Antibody variants against the ribonuclease P protein of Streptococcus pyogenes

The target, the ribonuclease P protein component from serotype M1: MKKTYRVKREKDFQAIFKDGKSTANRKFVIYHLNRGQDHFRVGISVGKKIGNAVTRNAVKRKIRHVIMALGHQLKSEDFVVIARKGVESLEYQELQQNLHHVLKLAQLLEKGFESEEKH

The starting antibody Fv: VH: EVQLVQSGAEVKKPGSSVKVSCKASGGIFEDYAFSWVRQAPGQGLEWMGGINPLLDTTNYAQKFQGRVTITADESTSTAYMELSSLRSEDTAVYYCARGGLVNGGDPGSWGQGTLVTVSS VL: NFMLTQPHSVSESPGKTVTISCTRSSGDIEDYNIYWYQQRPGSAPTTVIYRYDKRPSGVPDRFSGSIDSSSNSASLTISGLKTEDEADYYCQSSDFSVWLAVFGGGTKLTVL

Here is the predicted structure of the unmutated complex.
């Protein structure tokens, strides 16, 4: 993922957590803040409770792949994806479904990409 | 409603340790951050440290670094604070407090307090 | 490191309005959320304001919170004072991302 699409600075994380909106499902929490930008930026948080470094990196890679695949379908906001316990047991397709679902709940998908179907 | 129930009062000797529990009811445990705050007789509130289960972080006030350990047990919905190397000036009421991390936040709630008396 | 400074005491008559200040010594007041707590004698604190200006359910709307970036301070305002408002009041600065918290020294409100 290109560095321009990452939330990198501690101040930017702090602003998202302080002023942003939060939305959750069983596997993820999304914090997001619209800062008047021309593209999205994403931060990924996978804590030690999820597993060892190998497990955490595998979860992060899956999350990055889902975000990169969505690309232009994501609204131009800063957001942080926080993994909840249990995410480590998901295969890629299941993780994709759960992440897509919470992004929809957070209203981070452009119009026409939101589904009314059950999750 | 959210309720925080703390363990009972304790009398301790200098040099010993105390471990105070805070059992939470209501909500998903991971969705809340916990703080430990103490109040010596006639004094104000003093933050000791806190734990954020969502971000998996624990932080301590510099004054207590090295003497305080804060942990959480999700399976029992209980947070703990252990203070070691007790001194007479550690005599205080110890409070746990809980604040929401999800869906616009939670106003927070406080436990009833646990009196810890340190005397020879 | 920073401090939150509150007046030691304030007093006012029933029915009047009081404002309790909370001044941050370094760093910007707007960079961290501000909470206000009420503590009656012999009781645990209770939250009366969270995230600068929000009231928990059950807290009367005569309690309000604000911040002022020019003075680097937060304020708790209590209008229509009642005798039951007599308590100690604490401000707190809190940071979700690092879970750092600092309390003000507290303000004793007397309602005469």
């Amino acid at each position: 993922m290109k560095k321009t699409y990452r939330v990198k600075r501690e101040k930017d994380f702090q602003a998202i957590f302080k002023d942003g909106k939060s939305t959750a499902n069983r596997k993820f929490v999304i914090y997001h803040l619209n800062r008047g930008q021309d593209h999205f930026r994403v931060g990924i948080s996978v804590g030690k409770k999820i597993g060892n470094a190998v497990t955490r990196n595998a979860v992060k890679r899956k999350i990055r792949h889902v975000i990169m695949a969505l690309g232009h379908q994501l609204k131009s906001e800063d957001f942080v994806v926080i993994a909840r316990k249990g995410v480590e047991s998901l295969e890629y397709q299941e993780l994709q479904q759960n992440l897509h679902h919470v992004l929809k709940l957070a209203q981070l998908l452009e119009k026409g990409f939101e589904s009314e179907e059950k999750h | 409603e959210v309720q925080l129930v703390q363990s009972g009062a304790e009398v301790k000797k200098p040099g010993s340790s105390v471990k105070v529990s805070c059992k939470a009811s209501g909500g998903i445990f991971e969705d809340y951050a916990f703080s430990w705050v103490r109040q010596a007789p006639g004094q104000g509130l003093e933050w000791m440290g806190g734990i954020n289960p969502l971000l998996d972080t624990t932080n301590y006030a510099q004054k207590f670094q090295g003497r305080v350990t804060i942990t959480a047990d999700e399976s029992t919905s209980t947070a703990y604070m252990e203070l070691s190397s007790l001194r007479s000036e550690d005599t205080a009421v110890y409070y746990c407090a809980r604040g929401g991390l999800v869906n616009g936040g939670d106003p927070g709630s406080w436990g009833q307090g646990t009196l810890v008396t340190v005397s020879s | 490191n920073f401090m939150l400074t509150q007046p030691h005491s304030v007093s006012e008559s029933p029915g009047k309005t009081v404002t309790i200040s909370c001044t941050r010594s370094s760093g910007d007041i707007e960079d961290y959320n501000i909470y206000w707590y009420q503590q009656r004698p012999g009781s645990a604190p209770t939250t009366v304001i969270y995230r600068y200006d929000k009231r928990p359910s059950g807290v009367p709307d005569r309690f309000s919170g604000s911040i002022d970036s020019s003075s680097n301070s937060a304020s708790l305002t209590i209008s229509g004072l009642k005798t039951e408002d007599e308590a100690d009041y604490y401000c707190q600065s809190s940071d979700f991302s690092v879970w750092l918290a600092v309390f003000g020294g507290g303000t004793k409100l007397t309602v005469l």

The site spans a target helix carrying Glu10, Gln14, Phe17 and Lys18, strands carrying Ser22, Val29, Tyr31 and Ile82, and a basic region around Lys48, Lys49 and Arg84. The light chain mainly faces the helix, while the heavy chain covers the strands and the basic region. Residues are numbered sequentially along each chain, not by an antibody scheme. Nothing here rests on measured binding; every structure and outcome is a prediction.

The first mutant puts arginine in place of light-chain Val98, a CDR-L3 residue with no consistent target contact. The modelled interface deteriorates, and the starting Fv remains the working design. Arginine forms a salt bridge with target Glu10, but light-chain Phe96 loses contact with target Tyr31, so the charge pair may come at the expense of nearby packing.

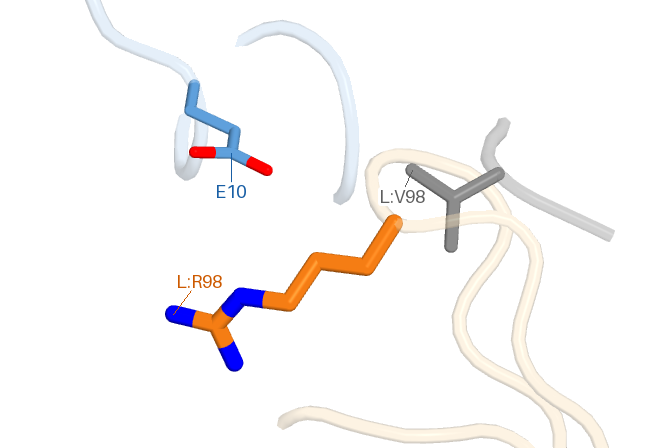
Arginine in place of light-chain Val98 near target Glu10, with the old side chain gray, the new one orange and target residues blue. The close-ups each come from a single predicted structure, whose polar contacts are dashed; only those that persist from model to model count as bonds in the text.

Threonine goes in place of light-chain Asp31, which grazes target Lys18 from CDR-L1. This is predicted to be helpful, and it enters the working design. Threonine makes the same marginal contact, so the contacts leave the gain unexplained.

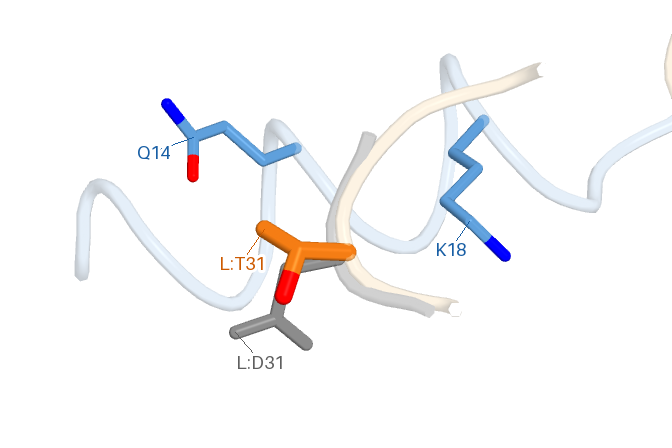
Threonine in place of light-chain Asp31, with target Gln14 and Lys18.

In CDR-H2, tyrosine is tried in place of heavy-chain Asp56, which rests against target Gly47 and hydrogen-bonds to the backbone of Lys48 and Lys49. The substitution is predicted to be harmful and is dropped. Tyrosine lies against both lysines without those bonds, and hydrogen bonds to target Ser22 and Lys18 also disappear. A bulky ring seems a poor substitute for a compact backbone partner.

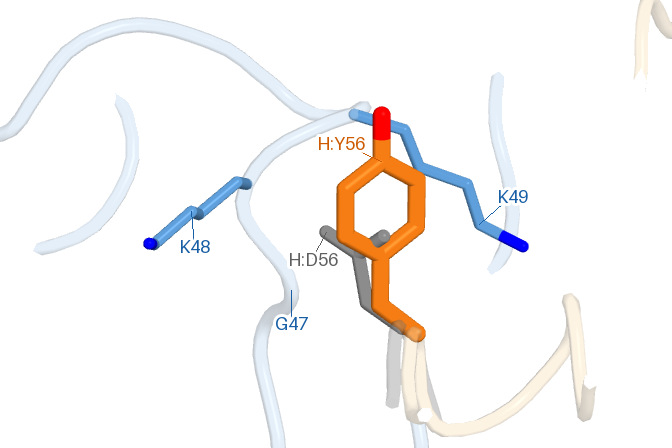
Tyrosine in place of heavy-chain Asp56, with target Gly47, Lys48 and Lys49.

Light-chain Tyr52, in CDR-L2, lies against target Lys18 and hydrogen-bonds to it. With aspartate in its place, the modelled interface deteriorates, so tyrosine stays. Aspartate makes a salt bridge with Lys18, but heavy-chain Leu55 and Asp56 lose their packing against target Phe17 and Gly47, respectively. An ion pair must repay the cost of shedding water, and this one may not also offset those losses.

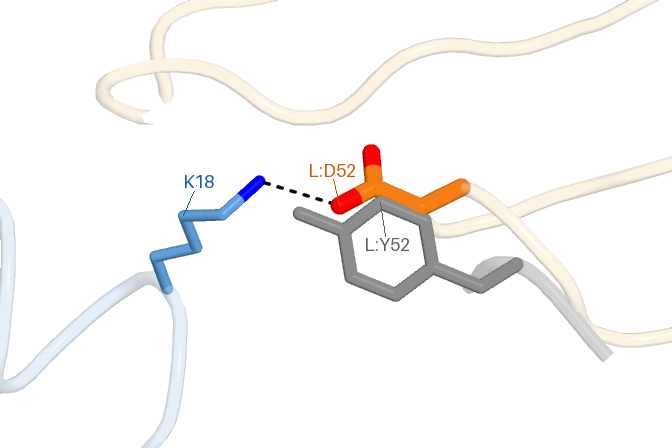
Aspartate in place of light-chain Tyr52, with target Lys18.

Another mutant has tryptophan in place of light-chain Tyr32, a CDR-L1 residue in faint contact with target Gln14 and Lys18. It is predicted to be very harmful and is set aside. The complex can no longer be modelled with confidence. The larger ring may not fit beside the helix, but there are no reliable contacts to confirm that.

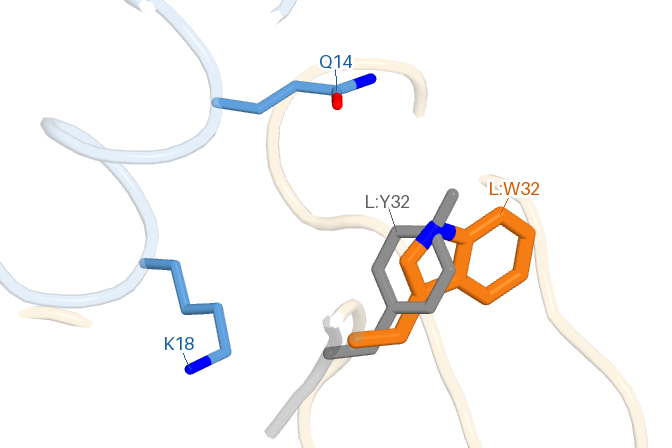
Tryptophan in place of light-chain Tyr32, with target Gln14 and Lys18.

In CDR-H3, lysine goes in place of heavy-chain Gly104, whose backbone hydrogen-bonds to target Ser22. The modelled interface improves greatly, and the working design takes the lysine. It lies against target Tyr31 and hydrogen-bonds to the backbone of Phe17, Lys18 and Gly20, while heavy-chain Val102 takes over bonding to Ser22 from positions 103 and 104. The end of a helix exposes carbonyl oxygens, and a long, positive side chain probably suits this one by capping them.

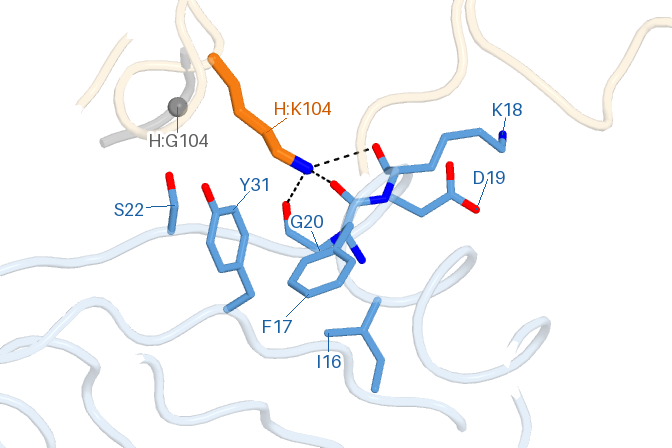
Lysine in place of heavy-chain Gly104, with target Phe17, Lys18, Gly20, Ser22 and Tyr31.

The next mutant combines leucine in place of heavy-chain Pro53, glutamine in place of light-chain Tyr32 and arginine in place of light-chain Ser97. The proline's backbone bonds to target Lys49, the tyrosine rests on target Gln14, and the serine bonds to Gln14 and touches Phe17. Together they are predicted to be slightly helpful, and all are kept. Leucine preserves the backbone bond, glutamine grazes target Lys18, and arginine lies against target Glu10 in a salt bridge. Heavy-chain Glu30 loses its salt bridges to target Lys49 and Arg84, perhaps limiting a gain that cannot be assigned to any one substitution.

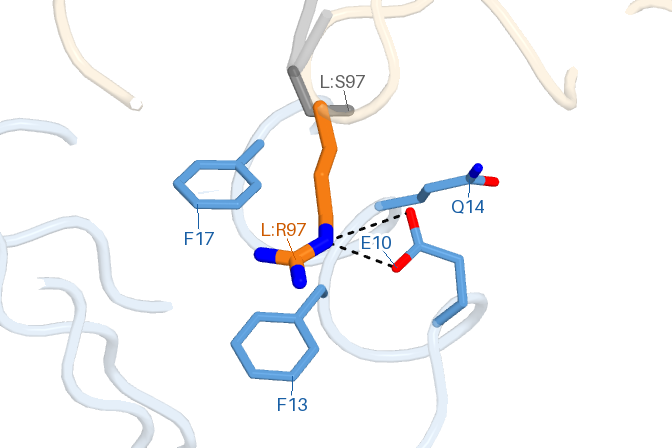
Arginine in place of light-chain Ser97, with target Glu10, Phe13, Gln14 and Phe17.

Glutamine is tried in place of light-chain Tyr52, which still touches and hydrogen-bonds to target Lys18. The modelled interface is about as good as before, and the working design keeps tyrosine. Glutamine hardly reaches Lys18, but heavy-chain Glu30 regains its salt bridges, which may compensate.

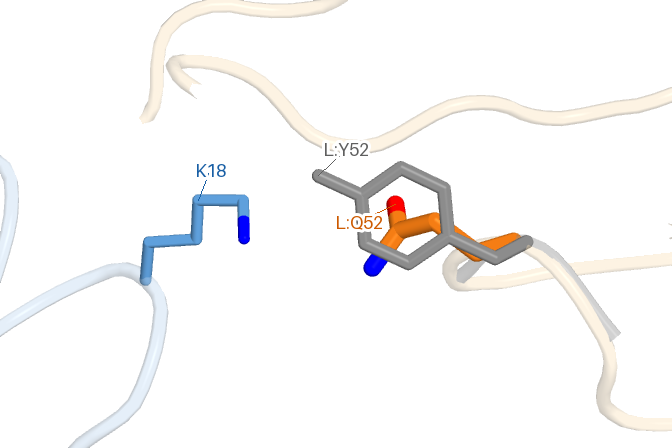
Glutamine in place of light-chain Tyr52, with target Lys18.

Methionine in place of heavy-chain Leu101 comes with serine in place of light-chain Asn33 and glycine in place of light-chain Val98. The leucine's backbone bonds to target Tyr31, the asparagine touches target Lys18, and the valine has no lasting contact. The modelled interface deteriorates, and none is kept. Each position behaves much as before, and heavy-chain Glu74 gains a salt bridge with target Lys49. However, heavy-chain Leu53 loses its bond to Lys49 and heavy-chain Lys104 leaves Tyr31, suggesting an indirect cost whose source is unresolved.

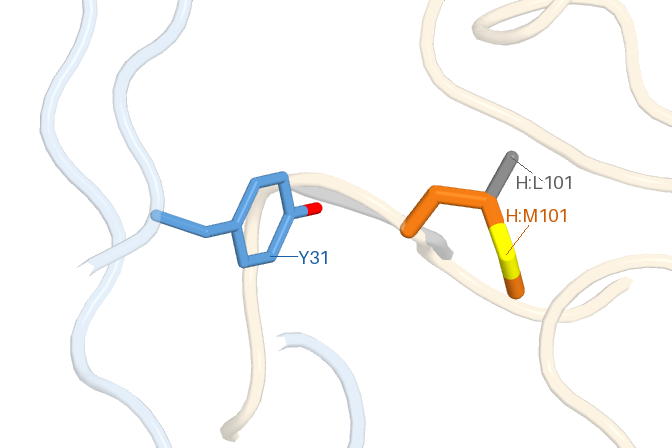
Methionine in place of heavy-chain Leu101, with target Tyr31.

Heavy-chain Leu54, in CDR-H2, nestles against target Val29, Tyr31 and Ile82. With tryptophan in its place the modelled interface deteriorates sharply, and leucine stays. No trustworthy arrangement of the complex emerges. This hydrophobic patch probably has room for leucine but not for a rigid double ring.

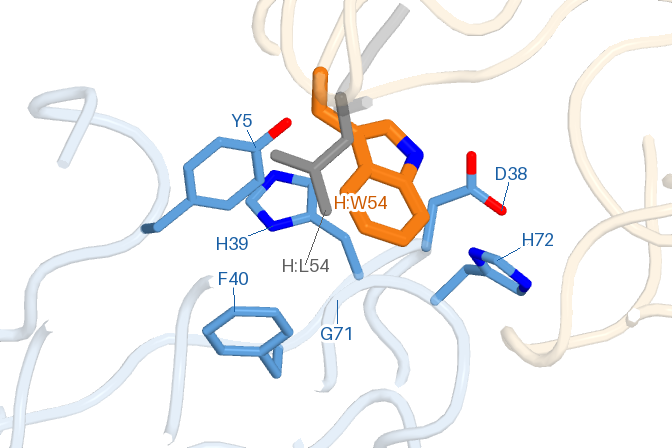
Tryptophan in place of heavy-chain Leu54, with the old binder laid onto the new pose and target Tyr5, Asp38, His39, Phe40, Gly71 and His72 drawn.

Phenylalanine goes in place of heavy-chain Leu101, the CDR-H3 residue whose backbone bonds to target Tyr31. Predicted to be harmful, it is not carried forward. The ring adds packing against target Phe17 and Tyr31 and the bond survives, but heavy-chain Leu54 and Lys104 and light-chain Phe96 all lose contact with Tyr31. It appears to crowd out neighbours that already serve this surface.

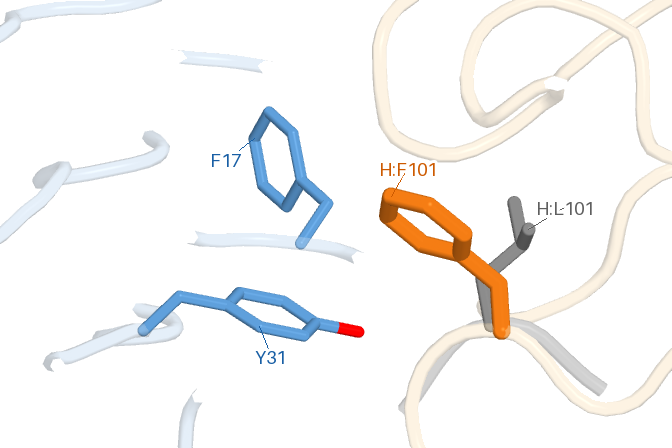
Phenylalanine in place of heavy-chain Leu101, with target Phe17 and Tyr31.

The next mutant has threonine in place of heavy-chain Lys104, which bonds to the target backbone at the helix end and leans on Tyr31. The modelled interface deteriorates, so lysine is retained. Threonine only brushes target Gly20, Ser22 and Tyr31. Although polar, it probably lacks the reach and charge to cap the helix.

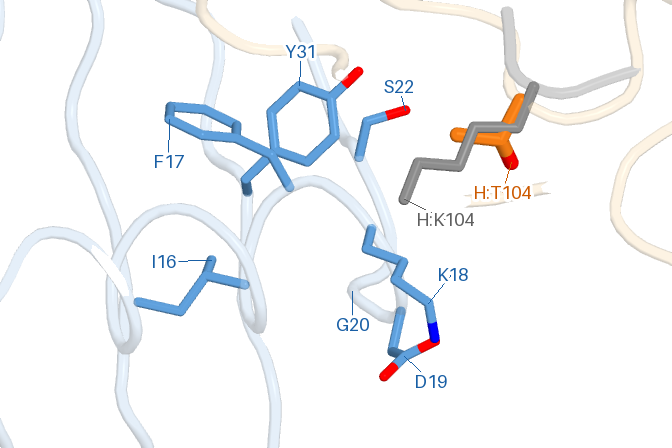
Threonine in place of heavy-chain Lys104, with target Phe17, Lys18, Gly20, Ser22 and Tyr31.

In CDR-L3, tyrosine goes in place of light-chain Phe96, which sits against target Phe17 and Tyr31. The substitution is predicted to be harmless but offers no advantage, and is not adopted. Tyrosine keeps Phe17 and exchanges Tyr31 for contact with target Glu10 and Gln14, including a hydrogen bond to Glu10. The trade looks roughly even.

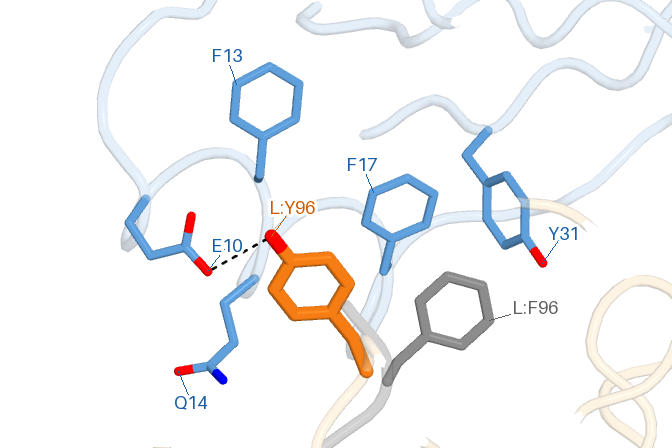
Tyrosine in place of light-chain Phe96, with target Glu10, Phe13, Gln14, Phe17 and Tyr31.

A light-chain mutant combines aspartate in place of Thr31, phenylalanine in place of Gln32 and lysine in place of Arg97. The threonine skims target Gln14 and Lys18, the glutamine skims Lys18, and the arginine pairs with target Glu10. The modelled interface holds level, and the working design is unchanged. Aspartate's backbone bonds to Gln14, phenylalanine rests on it, and lysine keeps the salt bridge. Light-chain Asp95 comes near the like-charged Glu10 and light-chain Tyr52 loses its bond to Lys18, so gains and losses may cancel.

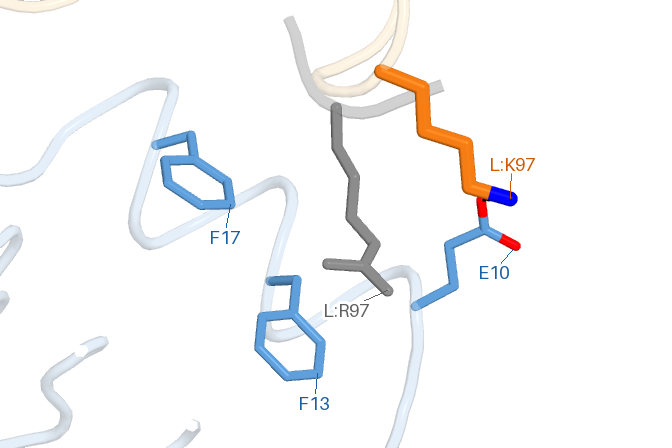
Lysine in place of light-chain Arg97 within the combined mutant, with target Glu10, Phe13 and Phe17.

Leucine is tried in place of heavy-chain Lys104, the partner of target Tyr31 and of the backbone at Phe17, Lys18 and Gly20. It is predicted to be harmful and is discarded. Leucine settles against target Ser22, and light-chain Asn33 and Tyr52 lose their packing against Lys18. Hydrophobic bulk apparently cannot stand in for an amino group that donates hydrogen bonds.

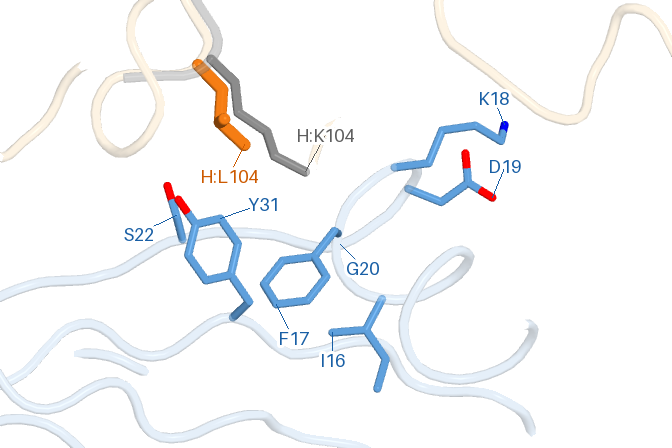
Leucine in place of heavy-chain Lys104, with target Phe17, Lys18, Gly20, Ser22 and Tyr31.

Another mutant carries glutamine in place of heavy-chain Asp56, methionine in place of heavy-chain Leu101 and glutamine in place of light-chain Glu30. The aspartate touches target Gly47 and Lys49 and bonds to the backbone of Lys48 and Lys49; the other two use their own backbones to bond to target Tyr31 and Lys18, respectively. The modelled interface deteriorates, and the set is dropped. All those contacts persist, but heavy-chain Leu53, Leu54 and Leu55 lose contacts with target Lys49, Tyr31 and Phe17, in that order. Removing negative charges near lysines could be responsible, as could the methionine, which is not tested alone.

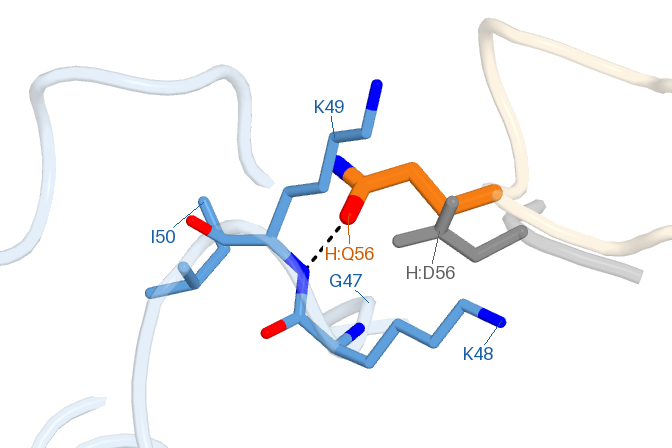
Glutamine in place of heavy-chain Asp56, with target Gly47, Lys48, Lys49 and Ile50.

Lysine in place of light-chain Arg97, the salt-bridge partner of target Glu10, is now tried by itself. The predicted effect is neutral, and arginine stays. Here lysine scarcely reaches Glu10, which suggests that the salt bridge contributes little on its own.

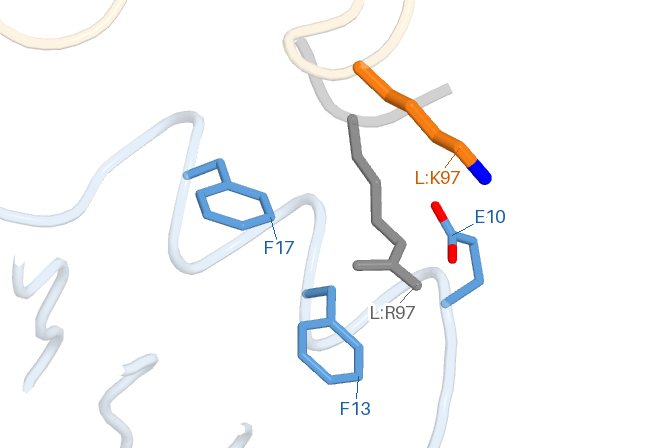
Lysine in place of light-chain Arg97, with target Glu10, Phe13 and Phe17.

Asparagine goes in place of heavy-chain Gly100, a CDR-H3 residue with no persistent target contact. The modelled interface improves slightly, and the substitution is kept. Asparagine does not engage the target either, so contacts do not explain the result; a less flexible loop is one possibility.

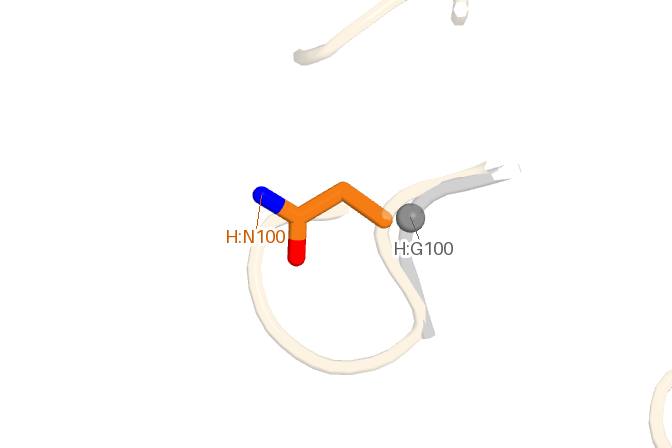
Asparagine in place of heavy-chain Gly100, with no target residue close enough to draw.

The best design of the series carries heavy-chain Leu53, Asn100 and Lys104 with light-chain Thr31, Gln32 and Arg97. Its interface is modelled with confidence and is predicted to be far better than that of the starting Fv.

Its sequence: VH: EVQLVQSGAEVKKPGSSVKVSCKASGGIFEDYAFSWVRQAPGQGLEWMGGINLLLDTTNYAQKFQGRVTITADESTSTAYMELSSLRSEDTAVYYCARGNLVNKGDPGSWGQGTLVTVSS VL: NFMLTQPHSVSESPGKTVTISCTRSSGDIETQNIYWYQQRPGSAPTTVIYRYDKRPSGVPDRFSGSIDSSSNSASLTISGLKTEDEADYYCQSSDFRVWLAVFGGGTKLTVL

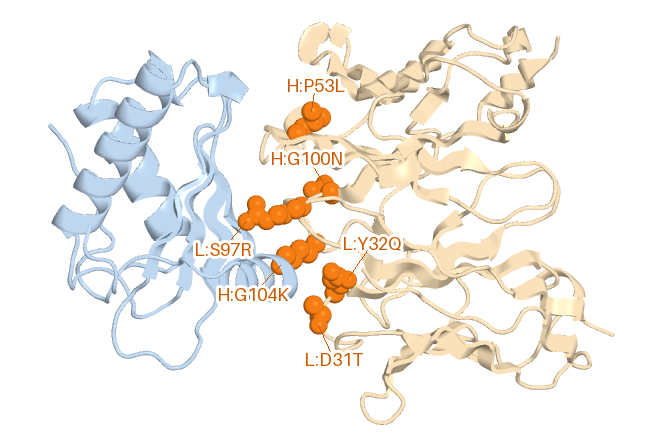
The whole final complex, with the target pale blue, the binder pale orange and side chains that differ from the start as orange spheres.

Above all, the predictions favor lysine at heavy-chain position 104, where it reaches the backbone at the end of the target helix; glycine, threonine and leucine all do less well. They favor moderate hydrophobic side chains over target Val29, Tyr31 and Ile82, supplied by heavy-chain Leu54, Leu55 and Val102, with leucine preferred to phenylalanine at heavy-chain position 101. Compact, acidic heavy-chain Asp56 suits the target backbone at Lys48 and Lys49. Heavy-chain Asp31 and Glu74 pair with target Arg84 and Lys85, though neither is tested by substitution.

Along the helix the predictions allow more choice: phenylalanine or tyrosine at light-chain position 96, arginine or lysine at 97, and tyrosine or glutamine at 52. Threonine is preferred to aspartate at light-chain position 31 when compared alone. They weigh most heavily against tryptophan at heavy-chain position 54 or light-chain position 32. They also disfavor aspartate at light-chain position 52 and arginine at 98, whose new salt bridges come with lost packing elsewhere.